# Mutating a nanobody against a biotin/lipoyl-binding protein

The target is a biotin/lipoyl-binding protein from Schekmanbacteria bacterium.

Target sequence: MGYIAFHKDKEYKIDVKEVEGNKYLVELNGKKLEVDLVHSEHSLYSLIINGKSYEVNLTGRNGECSIHINGIHYSINVINEKKKAKIRRSSLEQAEGKQEIKSSMPGKVIKVLVKEGDEVNEGQGLLILEAMKMENEITSPKKGKVISIEVKEGETIEGDVKLLTIE

Starting nanobody, numbered sequentially like the target: DVQLVESGGGVVQPGGSLRLSCVASGYIFGAHELGWYRQAPGKEREKVAHIIEYYMRGYADSAKGRFTISRDESKNTVYLQMNSLRPEDTAAYYCRADFRDLGVDYWGQGTLVTVSS

In silico complex, binder last:
């Protein structure tokens, strides 16, 4: 509901309430707007704000947005207010805490490069997975210790399966 | 609109090295895939290397052991380090950012790599 947007080092506070289907009540730095939003196709959106129509080309997600309106390009970072605090905490926890390594793709485990108890560096290879007709090296996101390994060489895995844990 | 601009191509002798850079005008590290592709004269475009999410790095058989894909979020840049180059690596090299969840992808204009003595 609450968001923070950044454009050229300026911060904008945004509150959004869905009213009906494609209609939203938006508060932007205290200014209230009624917005009608329709997704046309791919990256194209139609906005009606205070009776004026805008065609918006929006690309990117997960906080960073590239926006074109009327031939003008904007690069905007958007975060949820709750995620802002969570992202800071999560970054600290990733540096010092337990992290599960998962595969977003199904595949076959070709080789496991580490053992439980091994210490690993950031970027160090952990296992080789054959997916998309390519061998993929799964690397460690941080320096840490291998706590558990959930897969074996030769095993076929499905997407979003935990492979191992680093702490 | 995200724009991807490749650089670092050139003419190099066999056994040489080049580092390709792909600078983006917008945030690309939320993409499902960041990749390097190449197209040699008279051939179809082929994938050379990719990063799926932030930690899964894959390489085509022709690049394995010689090329390394990497990223630098602070510079909004994706790299392809190419070592032990061969004449067969001669091609136009293209950077790609694929946003599967949005149904769109972006391609750069390409940078030429020529490996010849």
């Amino acid at each position: 509901m609450g968001y923070i947007a950044f454009h050229k080092d300026k911060e904008y506070k945004i509150d959004v309430k869905e009213v009906e289907g494609n209609k939203y009540l938006v508060e932007l730095n205290g200014k209230k707007l009624e917005v009608d939003l329709v997704h046309s196709e791919h990256s194209l959106y139609s906005l009606i704000i205070n009776g004026k129509s805008y065609e918006v080309n929006l690309t990117g997600r997960n906080g960073e947005c590239s926006i074109h309106i009327n031939g003008i390009h904007y690069s905007i970072n958007v975060i949820n207010e709750k995620k802002k605090a969570k992202i800071r905490r999560s970054s600290l926890e990733q540096a010092e805490g337990k992290q599960e390594i998962k595969s977003s793709m199904p595949g076959k485990v070709i080789k496991v490069l580490v053992k439980e108890g091994d210490e690993v560096n950031e970027g160090q290879g952990l296992l080789i997975l054959e997916a998309m007709k390519m061998e993929n090296e799964i690397t460690s996101p941080k320096k840490g210790k291998v706590i558990s390994i959930e897969v074996k060489e030769g095993e076929t895995i499905e997407g979003d399966v935990k492979l191992l844990t680093i702490e | 609109d995200v724009q991807l601009v490749e650089s670092g191509g050139g003419v190099v002798q066999p056994g040489g090295s080049l580092r390709l850079s792909c600078v983006a005008s917008g945030y690309i590290f939320g993409a499902h895939e960041l990749g390097w592709y190449r197209q040699a004269p008279g051939k179809e475009r082929e994938k050379v290397a990719h990063i799926i999410e932030y930690y899964m790095r894959g390489y085509a058989d022709s690049a394995k052991g010689r090329f390394t894909i990497s990223r630098d979020e602070s510079k909004n840049t994706v790299y392809l380090q190419m070592n032990s180059l061969r004449p067969e690596d001669t091609a136009a090299y293209y950077c790609r950012a694929d946003f599967r969840d949005l149904g769109v992808d972006y391609w750069g204009q390409g940078t030429l790599v020529t490996v010849s003595s």

All structures and changes in binding described here are computational predictions, unconfirmed by experiment.

## 1. G30L/M56I

Predicted affinity was much higher with G30L/M56I, which became the best design so far. In CDR2, Ile56 took over methionine's contacts with target Ser103, Met105, Asn136 and Ile138, while CDR1 position 30 made no lasting contact before or after. A stiffer, branched side chain may suit this partly hydrophobic patch, but the nanobody also repositioned, and the contacts alone do not explain the gain.

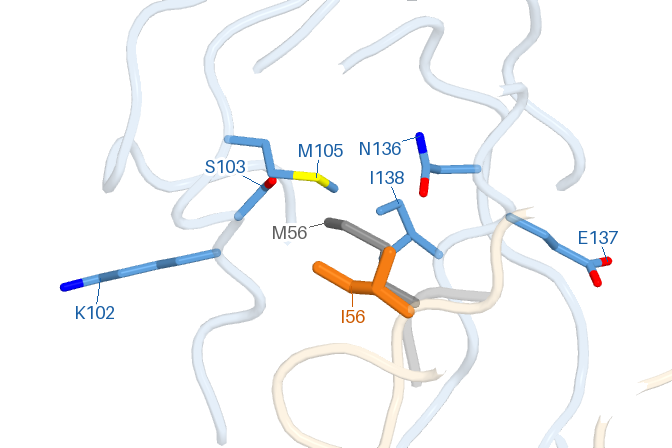
M56I near target Ser103, Met105, Asn136 and Ile138, with the old binder overlaid on the new pose, the old side chain gray, the new one orange and target residues blue. These views use one predicted model apiece and draw its polar contacts as dashes; the text follows the consensus of the predictions, so the two can differ.

## 2. G26R/R57Y

G26R/R57Y ranked better and was carried forward. Tyr57 preserved the backbone hydrogen bond to target Glu137 and laid its ring against Thr139, whereas Arg26 in CDR1 only grazed the target. The nanobody moved again, and both its Phe29 backbone and framework Glu73 engaged target Arg88.

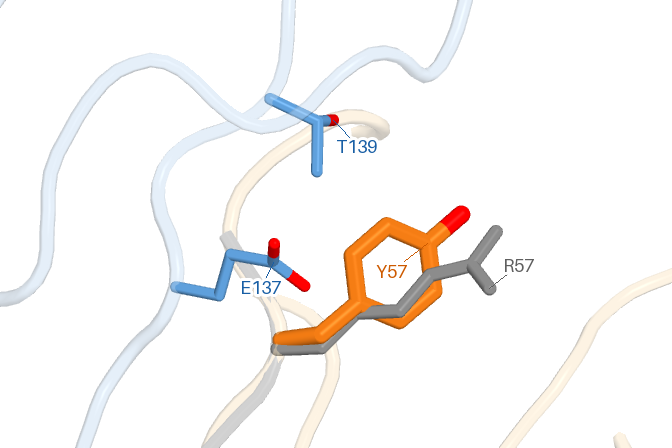
R57Y beside target Glu137 and Thr139, with the old binder overlaid on the new pose.

## 3. F29I/Y54W/Y106Q

The predicted effect of F29I/Y54W/Y106Q was positive, and all three mutations were kept. Phe29 had offered just a backbone hydrogen bond, but Ile29 nestled against target Ala85, Arg88, Arg89 and Leu92, a helical face whose nonpolar carbons plausibly suit an aliphatic residue. Trp54 traded target Arg89, Ser91 and Pro141 for Leu92, and CDR3 position 106 let go of target Glu64. In the adjusted pose, the nanobody's Arg26 formed a salt bridge with target Glu81.

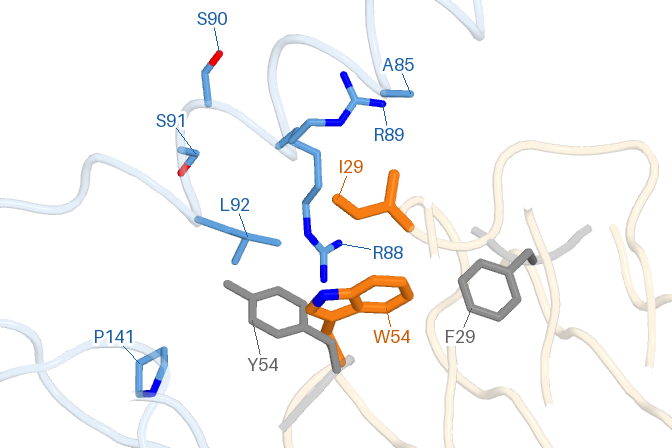
Y54W and F29I with target Ala85, Arg88, Arg89, Leu92 and Pro141.

## 4. R26S/L30I/Y55H

R26S/L30I/Y55H underperformed badly in silico and was discarded. Ser26 lost the salt bridges to target Glu11 and Glu81, and Ile30 left the surface that leucine had come to cover at Glu81, Lys84 and Ala85. His55 still hydrogen-bonded to target Thr139 but lacked tyrosine's contacts with Leu92 and Pro141, suggesting that hydrogen bonds alone were not enough there.

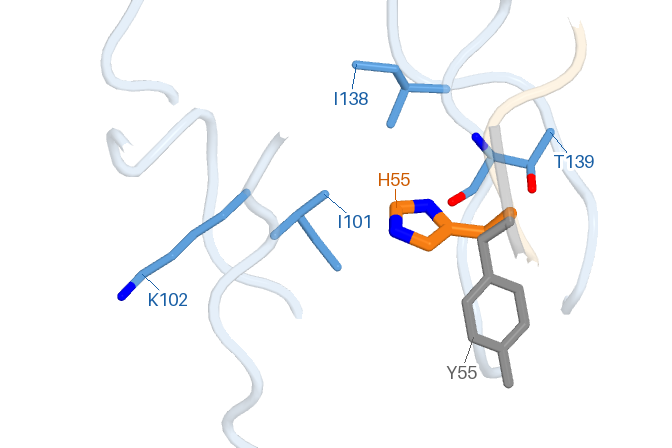
Y55H near target Ile138 and Thr139, with the old binder overlaid on the new pose.

## 5. Y27E/E53D/V104H

With Y27E/E53D/V104H, predicted affinity was higher, making this the best design so far. The shorter Asp53 hydrogen-bonded to the side chain and backbone of target Ser104, as glutamate had. Glu27 retained target Ala85 but gave up Glu81 and Lys82, and CDR3 position 104 stayed out of contact. The benefit may have been indirect, since the nanobody's Ile52 gained contact with target Met105 and its Asp101 paired with target Lys84.

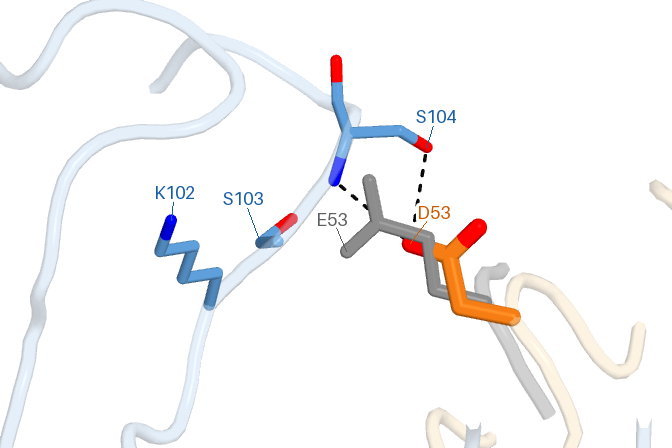
E53D beside target Lys102, Ser103 and Ser104.

## 6. I29D/L30M

I29D/L30M ranked far worse than the best design so far. Asp29 only brushed target Arg89, abandoning Ala85, Leu92 and the backbone bond to Arg88. Met30 touched target Glu81 and Ala85 in place of leucine's Lys84, Ala85 and Arg88. Despite the nearby arginines, this face of the helix seemed to prefer nonpolar cover to a carboxylate.

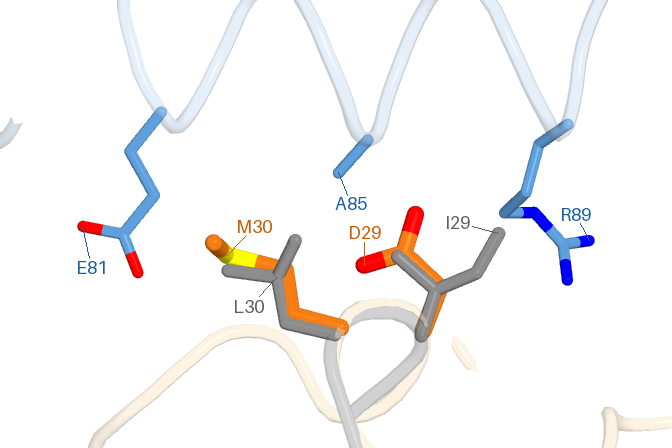
I29D and L30M near target Glu81, Ala85 and Arg89, with the old binder overlaid on the new pose.

## 7. R26G/E27Y/I56M

Restoring three starting residues with R26G/E27Y/I56M had a strongly negative predicted effect. Gly26 could not pair with target Glu81, and Tyr27 moved from target Ala85 to Glu64 and Asn77. Met56 kept isoleucine's neighbors, so the visible damage lay in CDR1, where Ile29 also lost much of its hold on the helix.

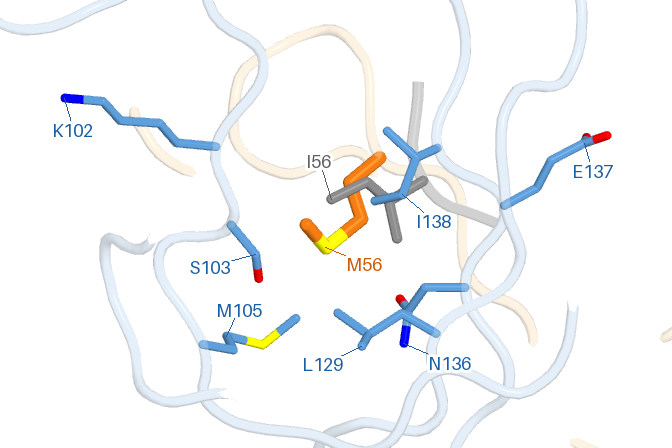
I56M among target Ser103, Met105, Asn136 and Ile138.

## 8. E33W/Y57T/D101H

Predicted affinity was far lower for E33W/Y57T/D101H. No reliable placement of the nanobody emerged, leaving the new contacts unknown. The mutant had removed the Tyr57 ring from target Thr139 and the Asp101 charge from target Lys84, while adding bulk where Glu33 had skimmed target Met132. Any of these could have been responsible.

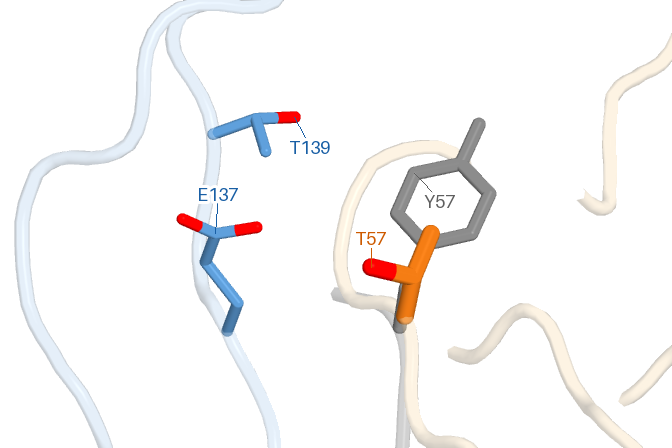
Y57T with target Glu137 and Thr139.

## 9. E27V/Y55E/L102F

E27V/Y55E/L102F also fell far behind in silico. Glu55 maintained the backbone bonds to target Thr139 and the contact with Pro141 but lost Leu92, a hydrophobic partner probably better served by a ring. Val27 no longer met target Ala85, and Phe102 in CDR3 lost leucine's faint touch on target Ile4 as the nanobody moved.

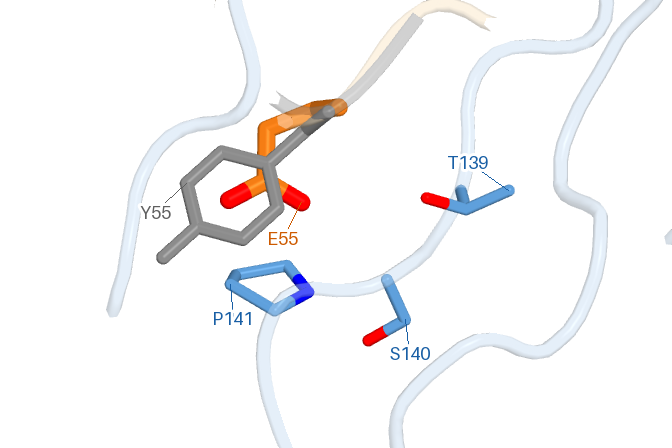
Y55E beside target Thr139, Ser140 and Pro141, with the old binder overlaid on the new pose.

## 10. I29V/D53P/R100G

The I29V/D53P/R100G mutant ranked much worse. Val29 stayed on the target helix but fell short of Leu92. Pro53, with no polar side chain, forfeited the hydrogen bonds to target Ser104, which Arg100 had also grazed before becoming glycine. A new salt bridge from the nanobody's Glu27 to target Arg89 evidently did not compensate.

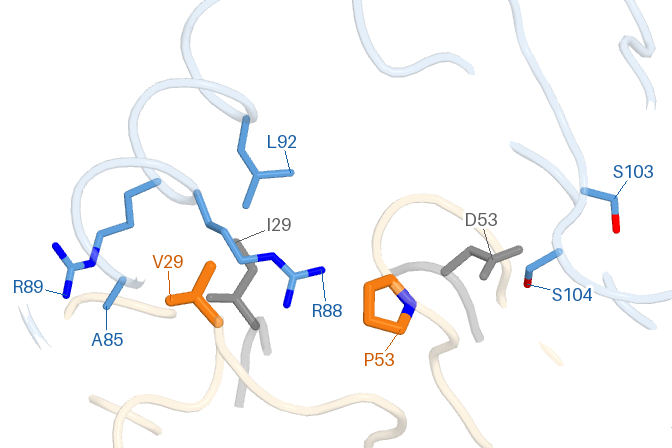
I29V and D53P with target Ala85, Arg88, Arg89, Leu92 and Ser104.

## 11. I29F/L30G/D53L

For I29F/L30G/D53L, the predicted effect was strongly negative. Neither Phe29 nor Gly30 stayed on the target helix around Ala85 and Arg88, and Leu53 could only brush target Ser104 where aspartate had hydrogen-bonded. The nanobody settled differently, apparently having lost both a hydrophobic and a polar anchor.

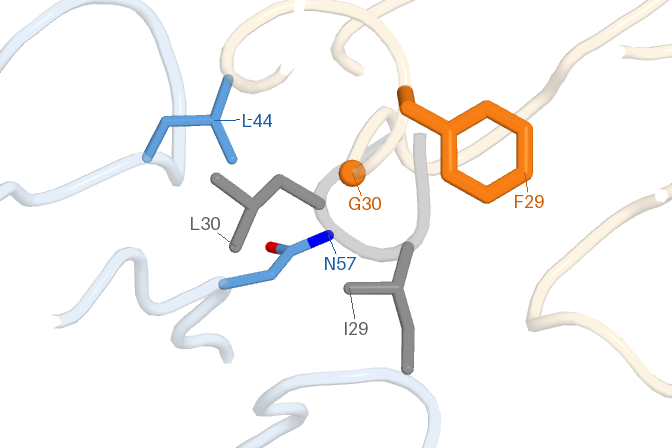
L30G and I29F with target Leu44 and Asn57, the old binder overlaid on the new pose.

## 12. R26T/L30Y

R26T/L30Y underperformed by a wide margin in silico. Thr26 lost the pairing with target Glu81, while Tyr30 touched Lys84 but not Ala85 or Arg88. The ring may have been too bulky for leucine's place on the helix, as the neighboring Ile29 also slipped from target Arg89 and lost its backbone bond to Arg88.

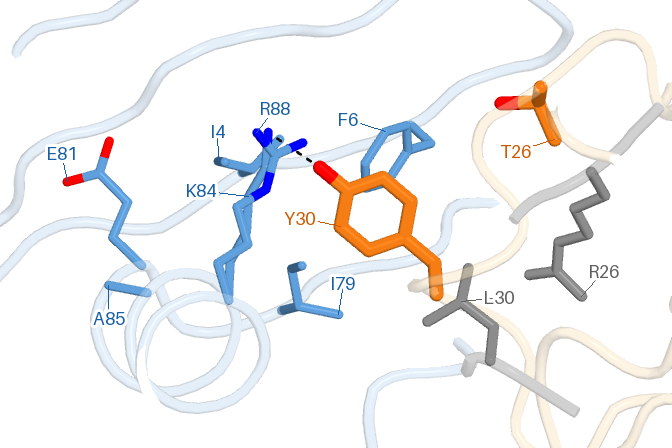
L30Y and R26T near target Glu81, Lys84, Ala85 and Arg88.

## 13. R26L/L102G

Predicted affinity was essentially unchanged by R26L/L102G, and the mutant was not adopted. Leu26 rested against target Ile4, Lys13 and Glu81, giving up the salt bridge but also relieving arginine's unfavorable approach to Lys84. Position 102 remained marginal. The salt bridge therefore looked replaceable, and its loss alone probably did not explain the earlier drops.

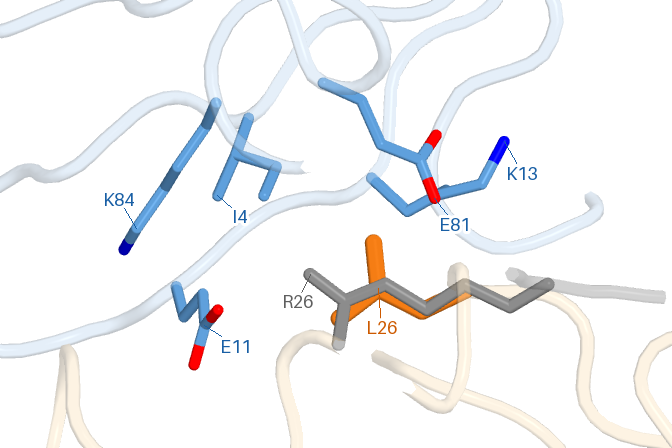
R26L among target Ile4, Lys13, Glu81 and Lys84.

## 14. Y55D/Y57V

Y55D/Y57V ranked far worse, and the complex could not be modelled with confidence. These tyrosines had covered target Leu92, Pro141 and Thr139 while their backbones paired with Thr139 and Glu137. Smaller residues can in principle make the same backbone bonds, so the rings may have been needed to hold CDR2 in place.

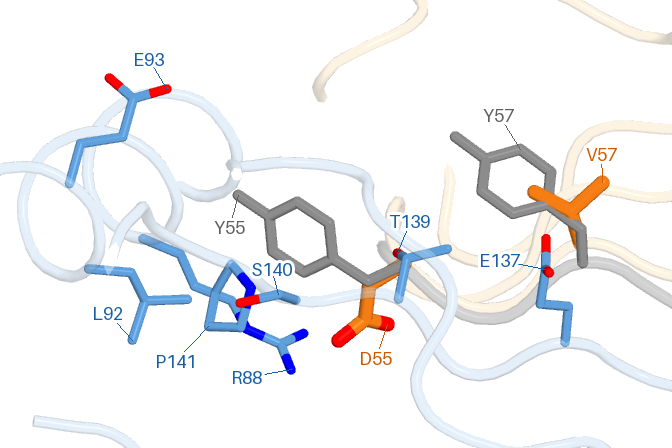
Y55D and Y57V with target Leu92, Glu137, Thr139 and Pro141.

## 15. R26W/H32K

Predicted affinity was lower with R26W/H32K. Trp26 leaned on target Lys13, with nothing replacing the link to Glu81. In CDR1, His32 had lightly touched target Ser104, whereas Lys32 brought a positive charge near Arg88, probably a repulsive arrangement. The nanobody's Asp101 also lost its salt bridge to target Lys84.

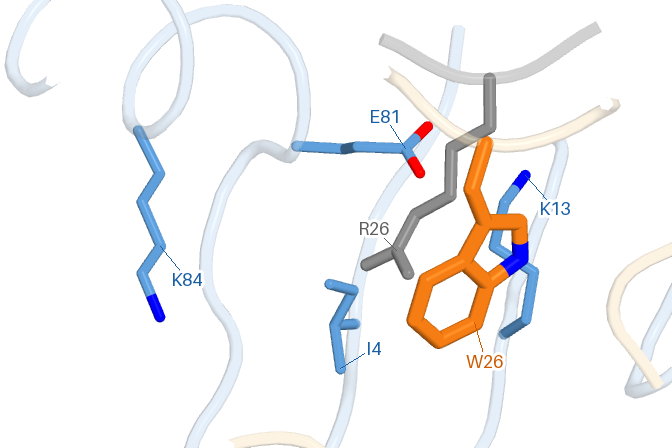
R26W near target Ile4, Lys13, Glu81 and Lys84.

## 16. I56E/L102P

I56E/L102P had a large negative predicted effect. Glu56 stayed against target Asn136 and Ile138 but lost Ser103 and Met105, and it took over the Ser104 hydrogen bonds from the nanobody's Asp53. Pro102 remained peripheral. Placing a carboxylate in this partly hydrophobic site was the likelier cause, though it was not tested alone.

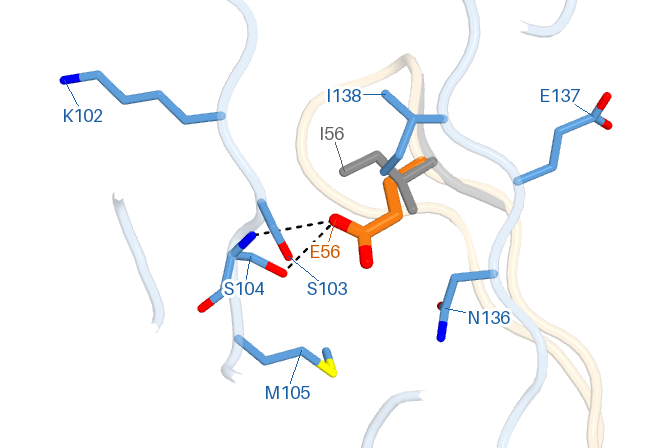
I56E among target Ser103, Ser104, Met105, Asn136 and Ile138.

## What the target wants from a binder

The best design overall was mutant 5, which accumulated the mutations of mutants 1, 2, 3 and 5. It ranked far better than the starting nanobody and had a confidently predicted interface.

Final sequence: DVQLVESGGGVVQPGGSLRLSCVASREIILAHELGWYRQAPGKEREKVAHIIDWYIYGYADSAKGRFTISRDESKNTVYLQMNSLRPEDTAAYYCRADFRDLGHDQWGQGTLVTVSS

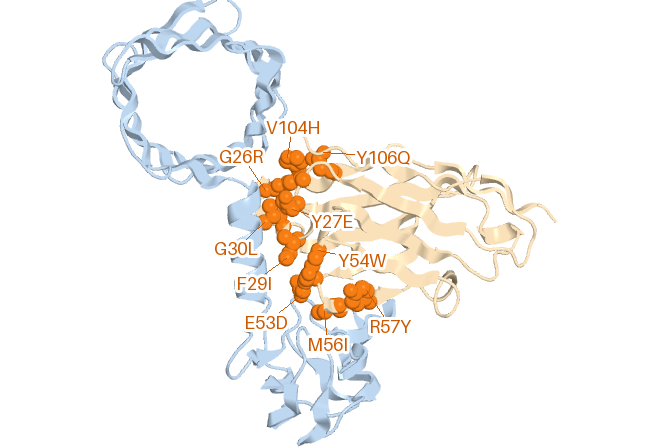
The final complex, with the target pale blue, the nanobody pale orange and side chains that differ from the start as orange spheres.

Mutations always came in groups, so individual preferences are inferences. The predictions favor a CDR2 whose backbone at 55, 57 and 59 pairs with target Thr139, Glu137 and Glu135. Along it they favor tyrosines at 55 and 57, isoleucine at 56 against target Met105 and Ile138, a carboxylate at 53 for target Ser104, and tryptophan at 54 against target Leu92. The nanobody's Lys47 and His50 flank target Met134.

In CDR1, the predictions favor the aliphatic Ile29 and Leu30 on the target helix from Lys84 to Leu92. Around these contacts, the nanobody's Lys64, Glu73 and Asp101 complement target Glu135, Arg89 and Lys84. Position 26 appears to accept arginine or leucine beside target Glu81.

The predictions argue against acidic residues at 29, 55 or 56, smaller replacements for the two tyrosines, nonpolar residues at 53, aromatic rings at 29 or 30, and added positive charge near target Arg88.